# Fitting a helical minibinder to a PAS domain

A hydrophobic patch with a polar, partly acidic rim poses an awkward chemical problem. A binder must cover the greasy side chains while compensating any polar groups that it strips of water. The target here, a PAS domain-containing protein from unclassified Gemmatimonadota, presented such a site across its strands and neighbouring helices.

Target sequence: MSIALAATGEHAIVDFERFFIYGVDLMCLAGTDARFIVVNPAFERSLGYTVAELTNRPFLDFIHPDDRDATVAEVGRLADGTPTLAFTNRYQRKDGRYVRLHWRAYPEPGTGLIYATARVDPA

Starting minibinder, 94 residues: SARALSFEELRELIDRIRRESDPEVVAELFDEFSRRAQEEVARLASEDIQQFLDNALRSMRSLFERGDVDPEQLADALQMALAFVSYQVRRENS

The predicted pose of the binder on its target:
């Protein structure tokens, strides 16, 4: 039966992928090189950049300068295995305005991958 | 259709990467995935999506070469990237 659910085709597999694609929260995979690897469409809606723009530069480039040190420290905690339960930083939208993102993240054990979600707080 | 078949072949390569323990074989499978995925996206999607895919593949290759990800983690990242690409190809087709 479980294999039949996968075999009912793209809807079973795409339900996981559809959750990522159609999720209202920001969802991403990032690397220890401080770059987004994959972002879901909520990033484009919330920040106004294309996915190419978001993945083309380190994510610190999008963060308010005053929040960069705290963000680096939080990534360091993730790298040592401590999950992010309530972290907030400001991202500059393409239109120049800053929005506050509220992050949750779990480190993948023994890895350079960060799986993270965020919700946008109205400024 | 031919488009659906092409993405199924890409998913098969991801599954092979996930199961492989030899790093040299993983790298060969990743390079094959990259060539096929870039060819499909160049044919089917905008330059924006092509650039996204190039960025994602470069990052994943670097992480794997440095030992920062294992084959299962590499496969998971490729699966997420392919999901986004598949979504964009469907959205961009009229």
């Amino acid at each position: 039966m479980s294999i039949a659910l996968a075999a009912t085709g793209e809807h079973a597999i795409v339900d996981f992928e559809r959750f990522f694609i159609y999720g209202v929260d920001l969802m991403c995979l990032a690397g220890t090189d401080a770059r987004f690897i994959v972002v879901n469409p909520a990033f484009e809606r919330s920040l106004g950049y294309t996915v190419a723009e978001l993945t083309n530069r380190p994510f610190l480039d999008f963060i308010h300068p005053d929040d960069r040190d705290a963000t680096v420290a939080e990534v360091g905690r993730l790298a040592d295995g401590t999950p992010t339960l309530a972290f907030t930083n400001r991202y500059q939208r393409k239109d120049g305005r800053y929005v506050r993102l509220h992050w949750r993240a779990y480190p993948e054990p023994g890895t350079g991958l960060i799986y993270a979600t965020a919700r946008v707080d109205p400024a | 259709s031919a488009r659906a078949l092409s993405f199924e072949e890409l998913r098969e390569l991801i599954d092979r990467i996930r199961r492989e323990s030899d790093p040299e074989v993983v790298a060969e499978l990743f390079d094959e995935f990259s060539r096929r995925a870039q060819e499909e996206v160049a044919r089917l999607a905008s330059e924006d999506i092509q650039q996204f895919l190039d960025n994602a593949l470069r990052s994943m290759r670097s992480l794997f070469e440095r030992g920062d990800v294992d084959p299962e983690q590499l496969a998971d990242a490729l699966q997420m990237a392919l999901a986004f690409v598949s979504y964009q190809v469907r959205r961009e087709n009229s």

All structures and binding effects described here were computed, and none was measured in a laboratory.

The binder met the target mainly through its helices 3 and 4 and the loop between them. Each mutant was built on the running best, initially the starting design, and its swaps were carried forward only if predicted binding improved. Swaps always refer to binder residues.

## S59K/M80L

Versus the running best, S59K/M80L was predicted to bind about equally well. On binder helix 3, S59 had only grazed target R35 and I37, whereas lysine packed against I37. On helix 4, M80 had covered target F20, L29, V38 and Y115, but leucine kept only F20. A gain may have offset a loss, or both swaps may have mattered little. Neither was kept.

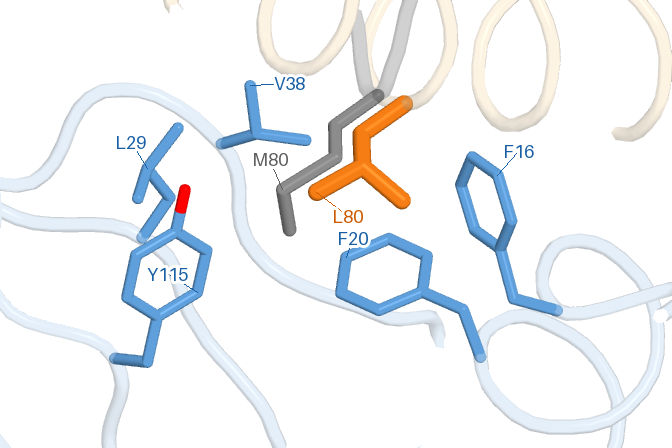
M80L beside target F16, F20, L29, V38 and Y115, with the old side chain gray, the new one orange and target residues blue. The close-ups each come from a single predicted structure, whose polar contacts are dashed; the text counts only contacts that most of the models share.

## S59E/Q79H

S59E/Q79H was computed to be unfavorable for binding and was dropped. The new glutamate rested on target I37 but brought its negative charge close to target D33. On binder helix 4, histidine, like the glutamine before it, hardly reached target E17. Charge repulsion is the likelier explanation, although the swaps were not separated.

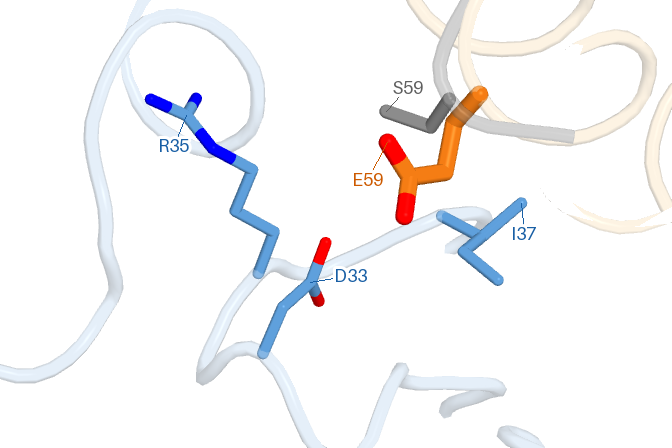
S59E with target D33, R35 and I37.

## M60L

The M60L swap seemed to help predicted binding, and this mutant became the running best. Both side chains packed from binder helix 3 onto target I37, so the contacts alone do not explain the gain. Leucine is branched and less flexible than methionine, and may have given up less freedom on settling against the strand.

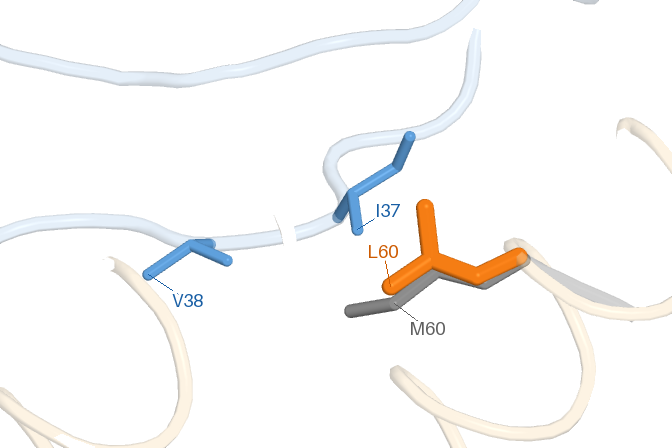
M60L with target I37 and V38.

## F84Q

By prediction, F84Q rendered the binder more potent at binding the target than the running best, and it was carried forward. On binder helix 4, phenylalanine had lain against target I21, N40, P41 and V51. Glutamine retained P41 and V51 and formed a hydrogen bond to the backbone of target V39. Elsewhere, binder F52, S59 and Q79 gained packing on target A52, I37 and E17, respectively.

Even a hydrophobic surface has backbone groups that need polar partners. The slimmer amide plausibly satisfied one while letting the helices sit closer.

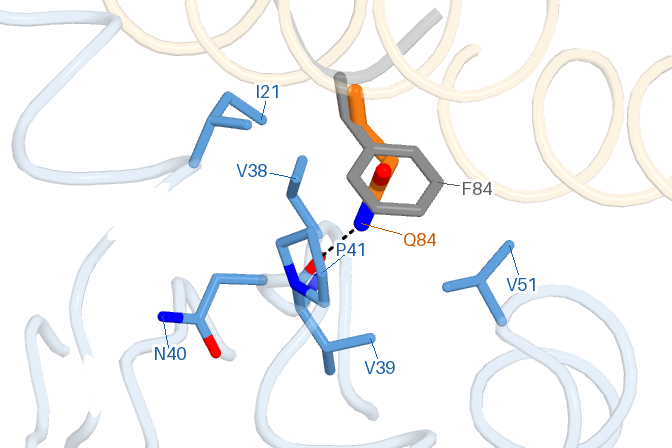
F84Q among target I21, V38, V39, N40, P41 and V51.

## A83E

It would seem that A83E left predicted affinity lower, so alanine stayed. Glutamate preserved this helix 4 position's packing on target E17 and I21, but placed one acid beside another. Target E17 also lost its salt bridge to binder R11 and its hydrogen bond to binder Q79. Repulsion probably unsettled this small polar network.

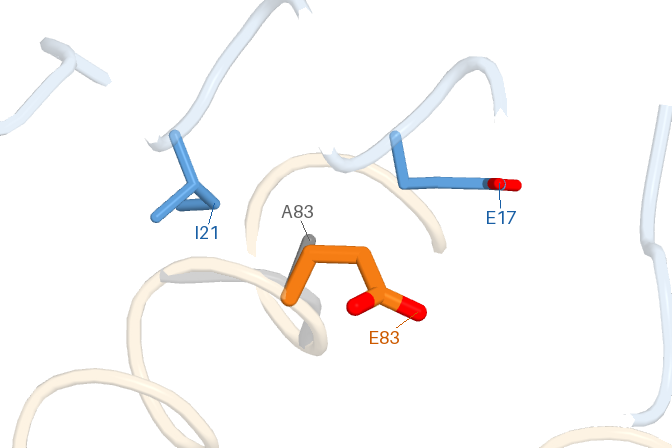
A83E beside target E17 and I21.

## Q79R/Q84M

Versus the running best, Q79R/Q84M bound about equally well in the prediction and was not kept. Arginine turned the hydrogen bond with target E17 into a salt bridge. Methionine packed on target N40 and P41 but gave up V51 and the V39 backbone bond, while binder Q88 lost its hydrogen bond to target E44. Better charge pairing may have paid for those losses.

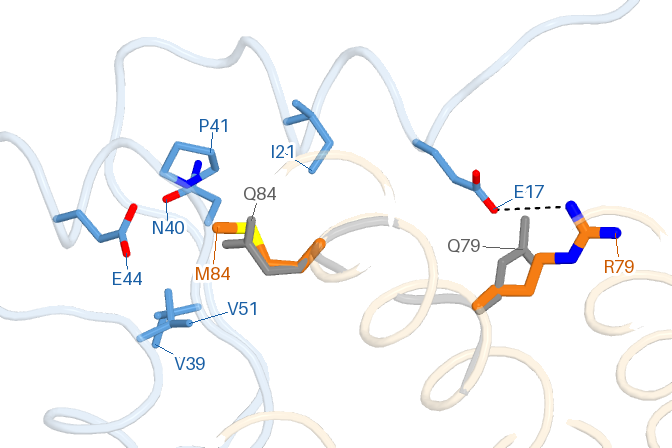
Q79R/Q84M with target E17, I21, V39, N40, P41, E44 and V51.

## R11Y/F52L

R11Y/F52L was unfavorable for modelled binding and was discarded. On binder helix 1, tyrosine replaced the salt bridge to target E17 with a hydrogen bond and packing. On helix 3, leucine held target V51 and A52 but lacked phenylalanine's reach to V38 and T55. Nearby, binder D48 let go of target T50, and binder Q51 of target A52. Either swap could have been costly, and new packing by binder Q84 and Q88 evidently did not compensate.

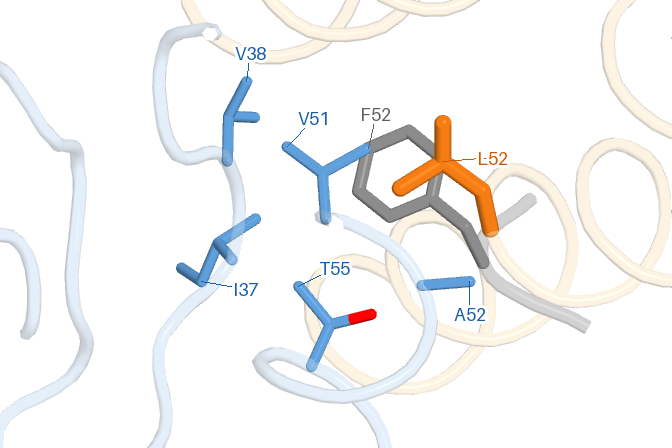
F52L with target I37, V38, V51, A52 and T55.

## Q84W

The Q84W swap seemed to hurt predicted binding badly, and glutamine remained. Tryptophan touched target I21, N40, P41 and V51, as the original phenylalanine had, and forfeited the V39 backbone bond. Binder helix 3 suffered too: D48 and N55 lost hydrogen bonds to target T50 and N56, and binder F52 left target A52. The large ring may have wedged the surfaces apart, which would fit the earlier benefit of removing phenylalanine.

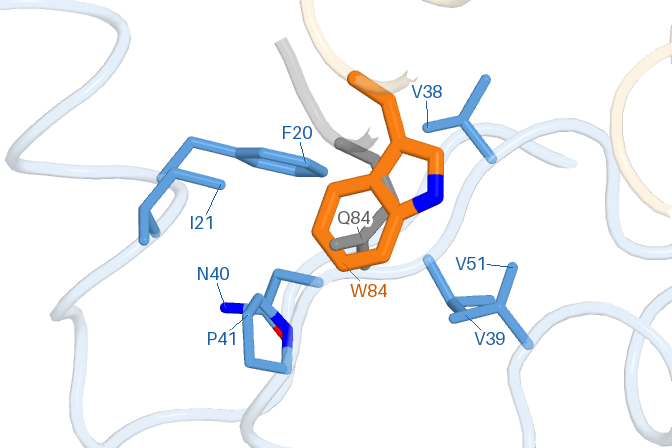
Q84W among target F20, I21, V38, V39, N40, P41 and V51.

## Q79M

Relative to the running best, Q79M was expected to render the binder less potent at binding the target, and it was dropped. Glutamine had packed against target E17 and hydrogen-bonded to it, whereas methionine merely brushed target F16. Binder M80 picked up packing on that same ring, but this apparently did not repay the loss of a polar partner for the acid.

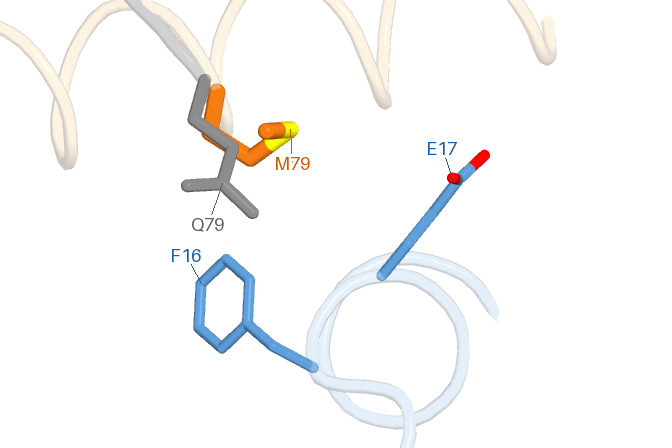
Q79M beside target F16 and E17.

## F52V/Q88Y

It would seem that F52V/Q88Y left computed affinity about where it was, so the running best stood. Valine lost the phenylalanine's contacts with target V38 and T55, and binder D48 and Q51 disengaged. On binder helix 4, tyrosine exchanged glutamine's hydrogen bond to target E44 for packing on E44 and V51. Binder N55 also gained a bond to the backbone of target T55, and binder Q84 reached target V38. Together, these gains may have balanced the missing ring.

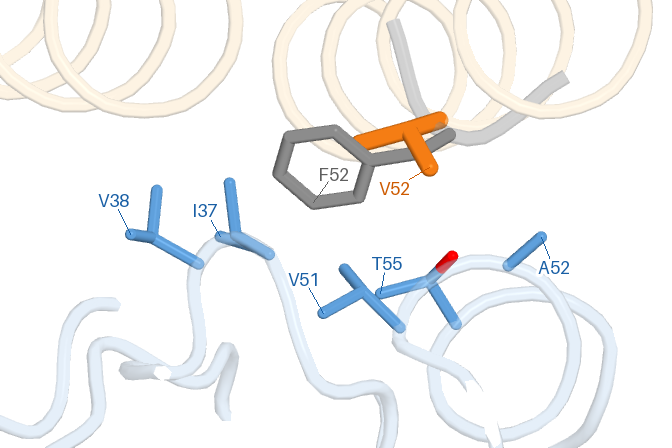
F52V with target I37, V38, V51, A52 and T55.

## S59A

Versus the running best, S59A was predicted to bind better, and it joined M60L and F84Q. Alanine packed on target I37 just as serine had, and binder M80 lost its contact with target V38, so no new contact accounts for the result. One reasonable inference is that removing a hydroxyl made this position cheaper to bury against isoleucine.

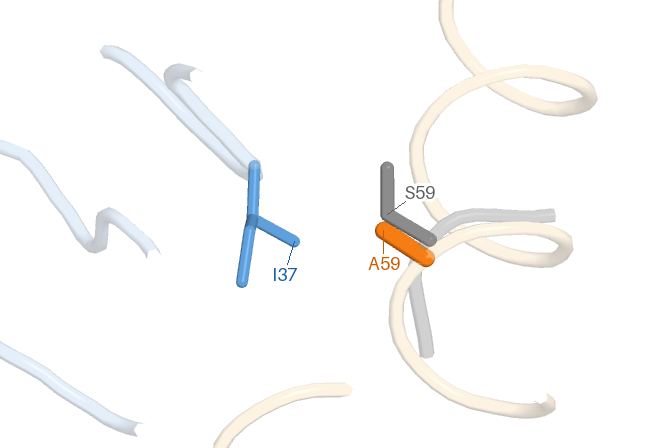
S59A beside target I37.

## A83Y

A83Y was roughly neutral for predicted binding and was not retained. Tyrosine extended alanine's packing on target E17 and I21 to include F16 and F20. However, binder R11 and Q79 lost their polar links to target E17, as they had with A83E. Here the added aromatic packing, with no added negative charge, may have covered the cost.

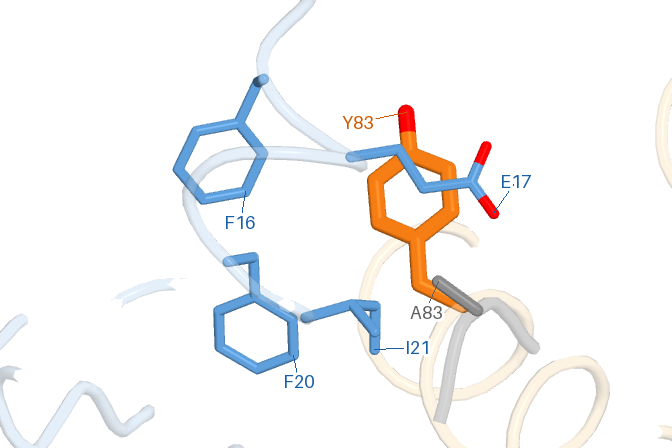
A83Y with target F16, E17, F20 and I21.

## M80L

Taken alone, the M80L swap seemed to do little or nothing to modelled binding, and methionine stayed. In this background both side chains packed on target F20 and L29. Either aliphatic shape appeared adequate, in keeping with the neutral result for S59K/M80L.

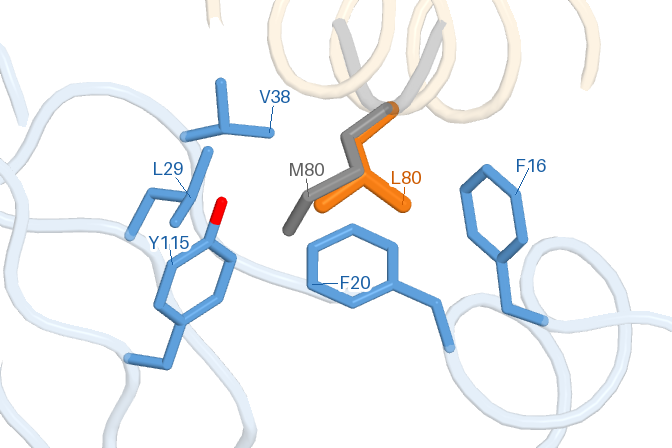
M80L among target F16, F20, L29, V38 and Y115.

## F52L

In the prediction, F52L alone rendered the binder less potent at binding the target than the running best, and it was rejected. Leucine again kept target V51 and A52 while losing V38 and T55, and binder D48 and Q51 again released target T50 and A52. The ring probably helped seat this whole end of binder helix 3, although F52V/Q88Y suggested that its loss could be offset.

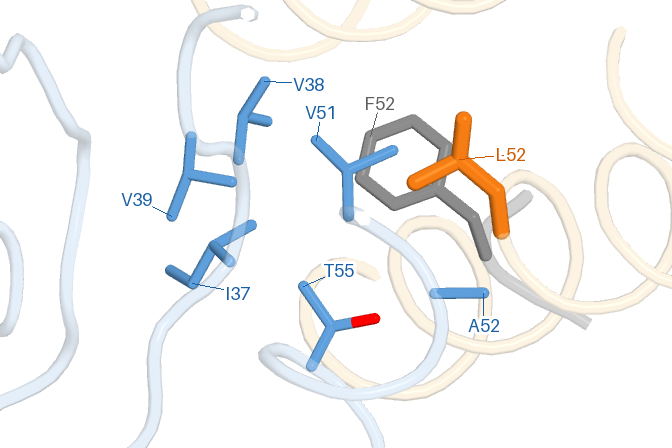
F52L among target I37, V38, V39, V51, A52 and T55.

## Q88Y

It would seem that Q88Y alone left predicted affinity lower, so it was set aside. Tyrosine maintained a hydrogen bond to target E44 and added packing on V51, while the distant backbone bond between binder D68 and target G112 disappeared. The local contacts offer no clear explanation. The same swap had been tolerated alongside F52V, so its effect may have depended on the room left by its neighbours.

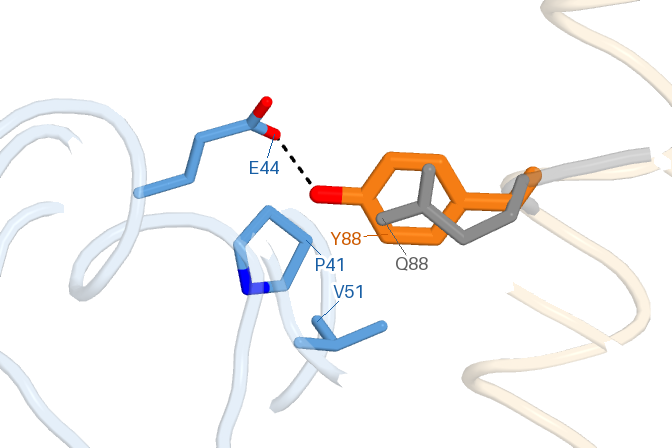
Q88Y with target P41, E44 and V51.

## A77M

Versus the running best, A77M was computed to bind worse and was not kept. On binder helix 4, alanine had scarcely met target L29 and V38, whereas methionine packed on L29 and L113. Binder D68 and V69 gained contact with target T111 but lost their respective links to target G112 and L113, and binder Q73 stopped packing on target E108. The longer side chain may have won its place by displacing its neighbours.

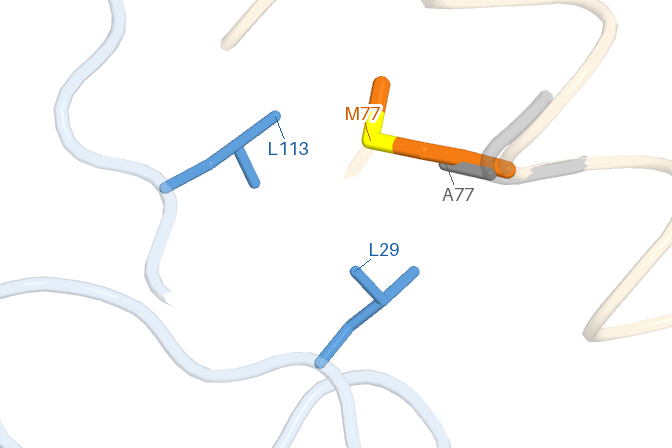
A77M beside target L29 and L113.

## Q51H/A81S

Q51H/A81S was strongly unfavorable for predicted binding and was discarded. On binder helix 3, histidine largely lost glutamine's packing on target A52, and binder N55 lost its hydrogen bond to target N56. On helix 4, serine, like alanine, only skimmed target V38, which binder M80 now contacted again. A hydroxyl in such hydrophobic surroundings could be costly, but these modest changes do not fully explain so large a drop or assign it to either swap.

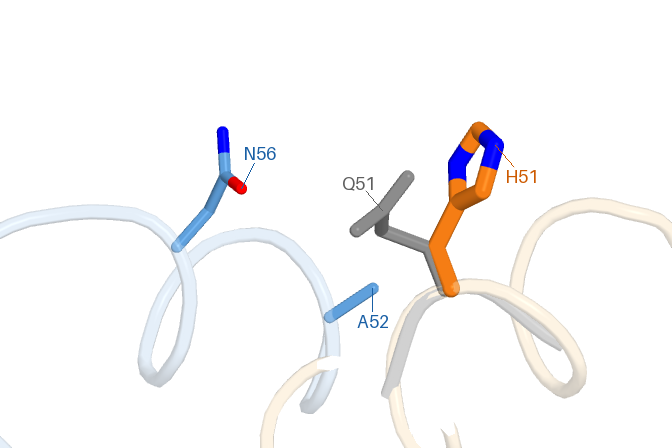
Q51H with target A52 and N56.

## R11I

The R11I swap seemed to hurt computed binding severely, so arginine stayed. It had reached from binder helix 1 to form a salt bridge with target E17, whereas isoleucine made no lasting contact with the target. Losing that charge pair with little in return is the likely cause. A83Y had broken it too, but supplied broad packing in exchange.

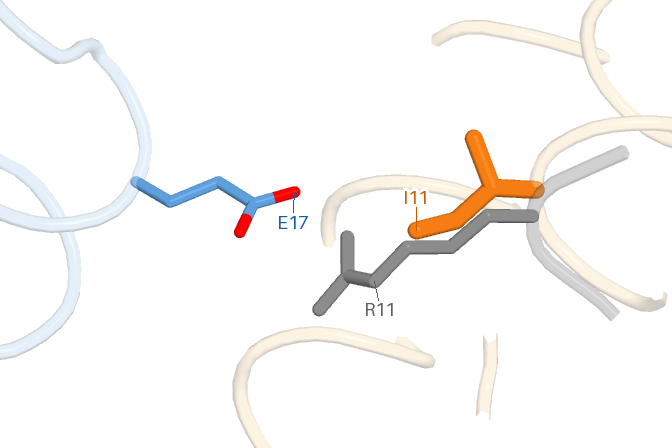
R11I with target E17.

## D68K/A81L

D68K/A81L was predicted to render the binder more potent at binding the target than the running best, and both swaps were kept. In the binder loop, lysine packed on target T111 in place of aspartate's backbone bond to target G112. On helix 4, leucine packed on target V38, which alanine had hardly reached. Binder A56, V69 and M80 gained contacts with target I37, T111 and Y115, respectively, while binder Q73 stopped packing on T111.

Leucine may have filled a gap, and lysine may have suited the acidic surroundings, but neither swap was tested alone.

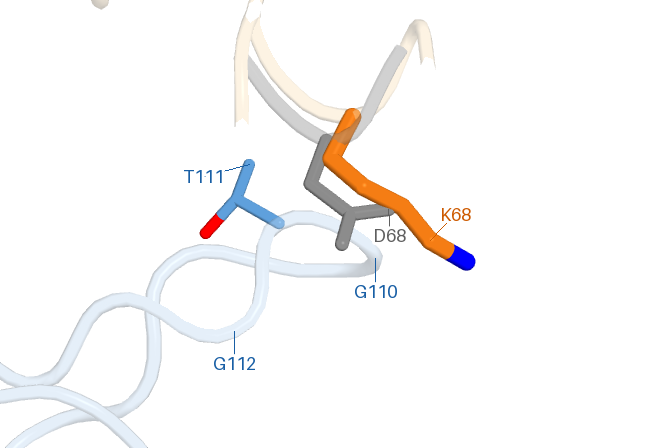
D68K beside target G110, T111 and G112.

## The final design: S59A/M60L/D68K/A81L/F84Q

The best design overall had this sequence: SARALSFEELRELIDRIRRESDPEVVAELFDEFSRRAQEEVARLASEDIQQFLDNALRALRSLFERGKVDPEQLADALQMLLAQVSYQVRRENS

It was predicted to bind far better than the starting design, and its interface was modelled with confidence.

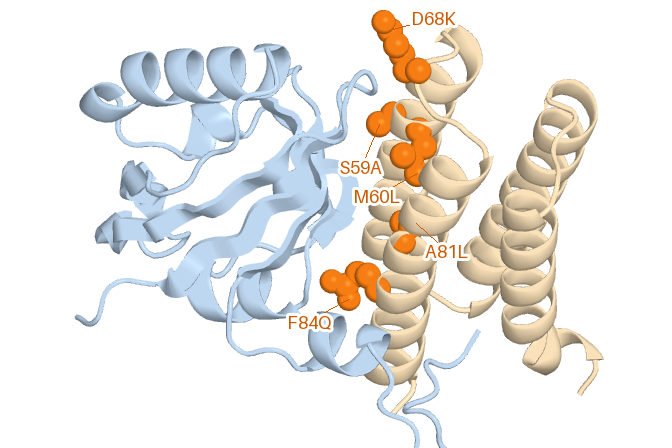
The final complex, with the target pale blue, the binder pale orange and the side chains that differ from the start as orange spheres.

## What this target wants from a binder

Over the target's strands, the predictions favored aliphatic side chains of fitting size. Binder A59 and L60 suited target I37, and either methionine or leucine at binder position 80 served against target F20 and L29. Binder L81 on target V38 was favored together with K68 in the loop. Phenylalanine at binder position 52 spanned target V38, V51, A52 and T55, a reach that neither leucine nor valine matched.

Around that core, the predictions favored specific polar partners. Binder Q84 satisfied the backbone of target V39, while R11 and a hydrogen-bond donor at binder position 79 suited target E17. In the final model, binder Q88 and R91 paired with target E44, binder D48 with target T50, binder N55 with target T55 and N56, and binder Q73 with target E108.

The predictions disfavored an acid at binder position 83, and possibly at 59, where each faced a target acid. They also went against aromatic bulk at 84, methionine at 77, tyrosine alone at 88, the Q51H/A81S pair, and hydrophobic replacements at 11 or 79. Extra packing was not enough in itself: the predictions tended to favor side chains that fitted the hydrophobic patch while leaving the polar rim well partnered.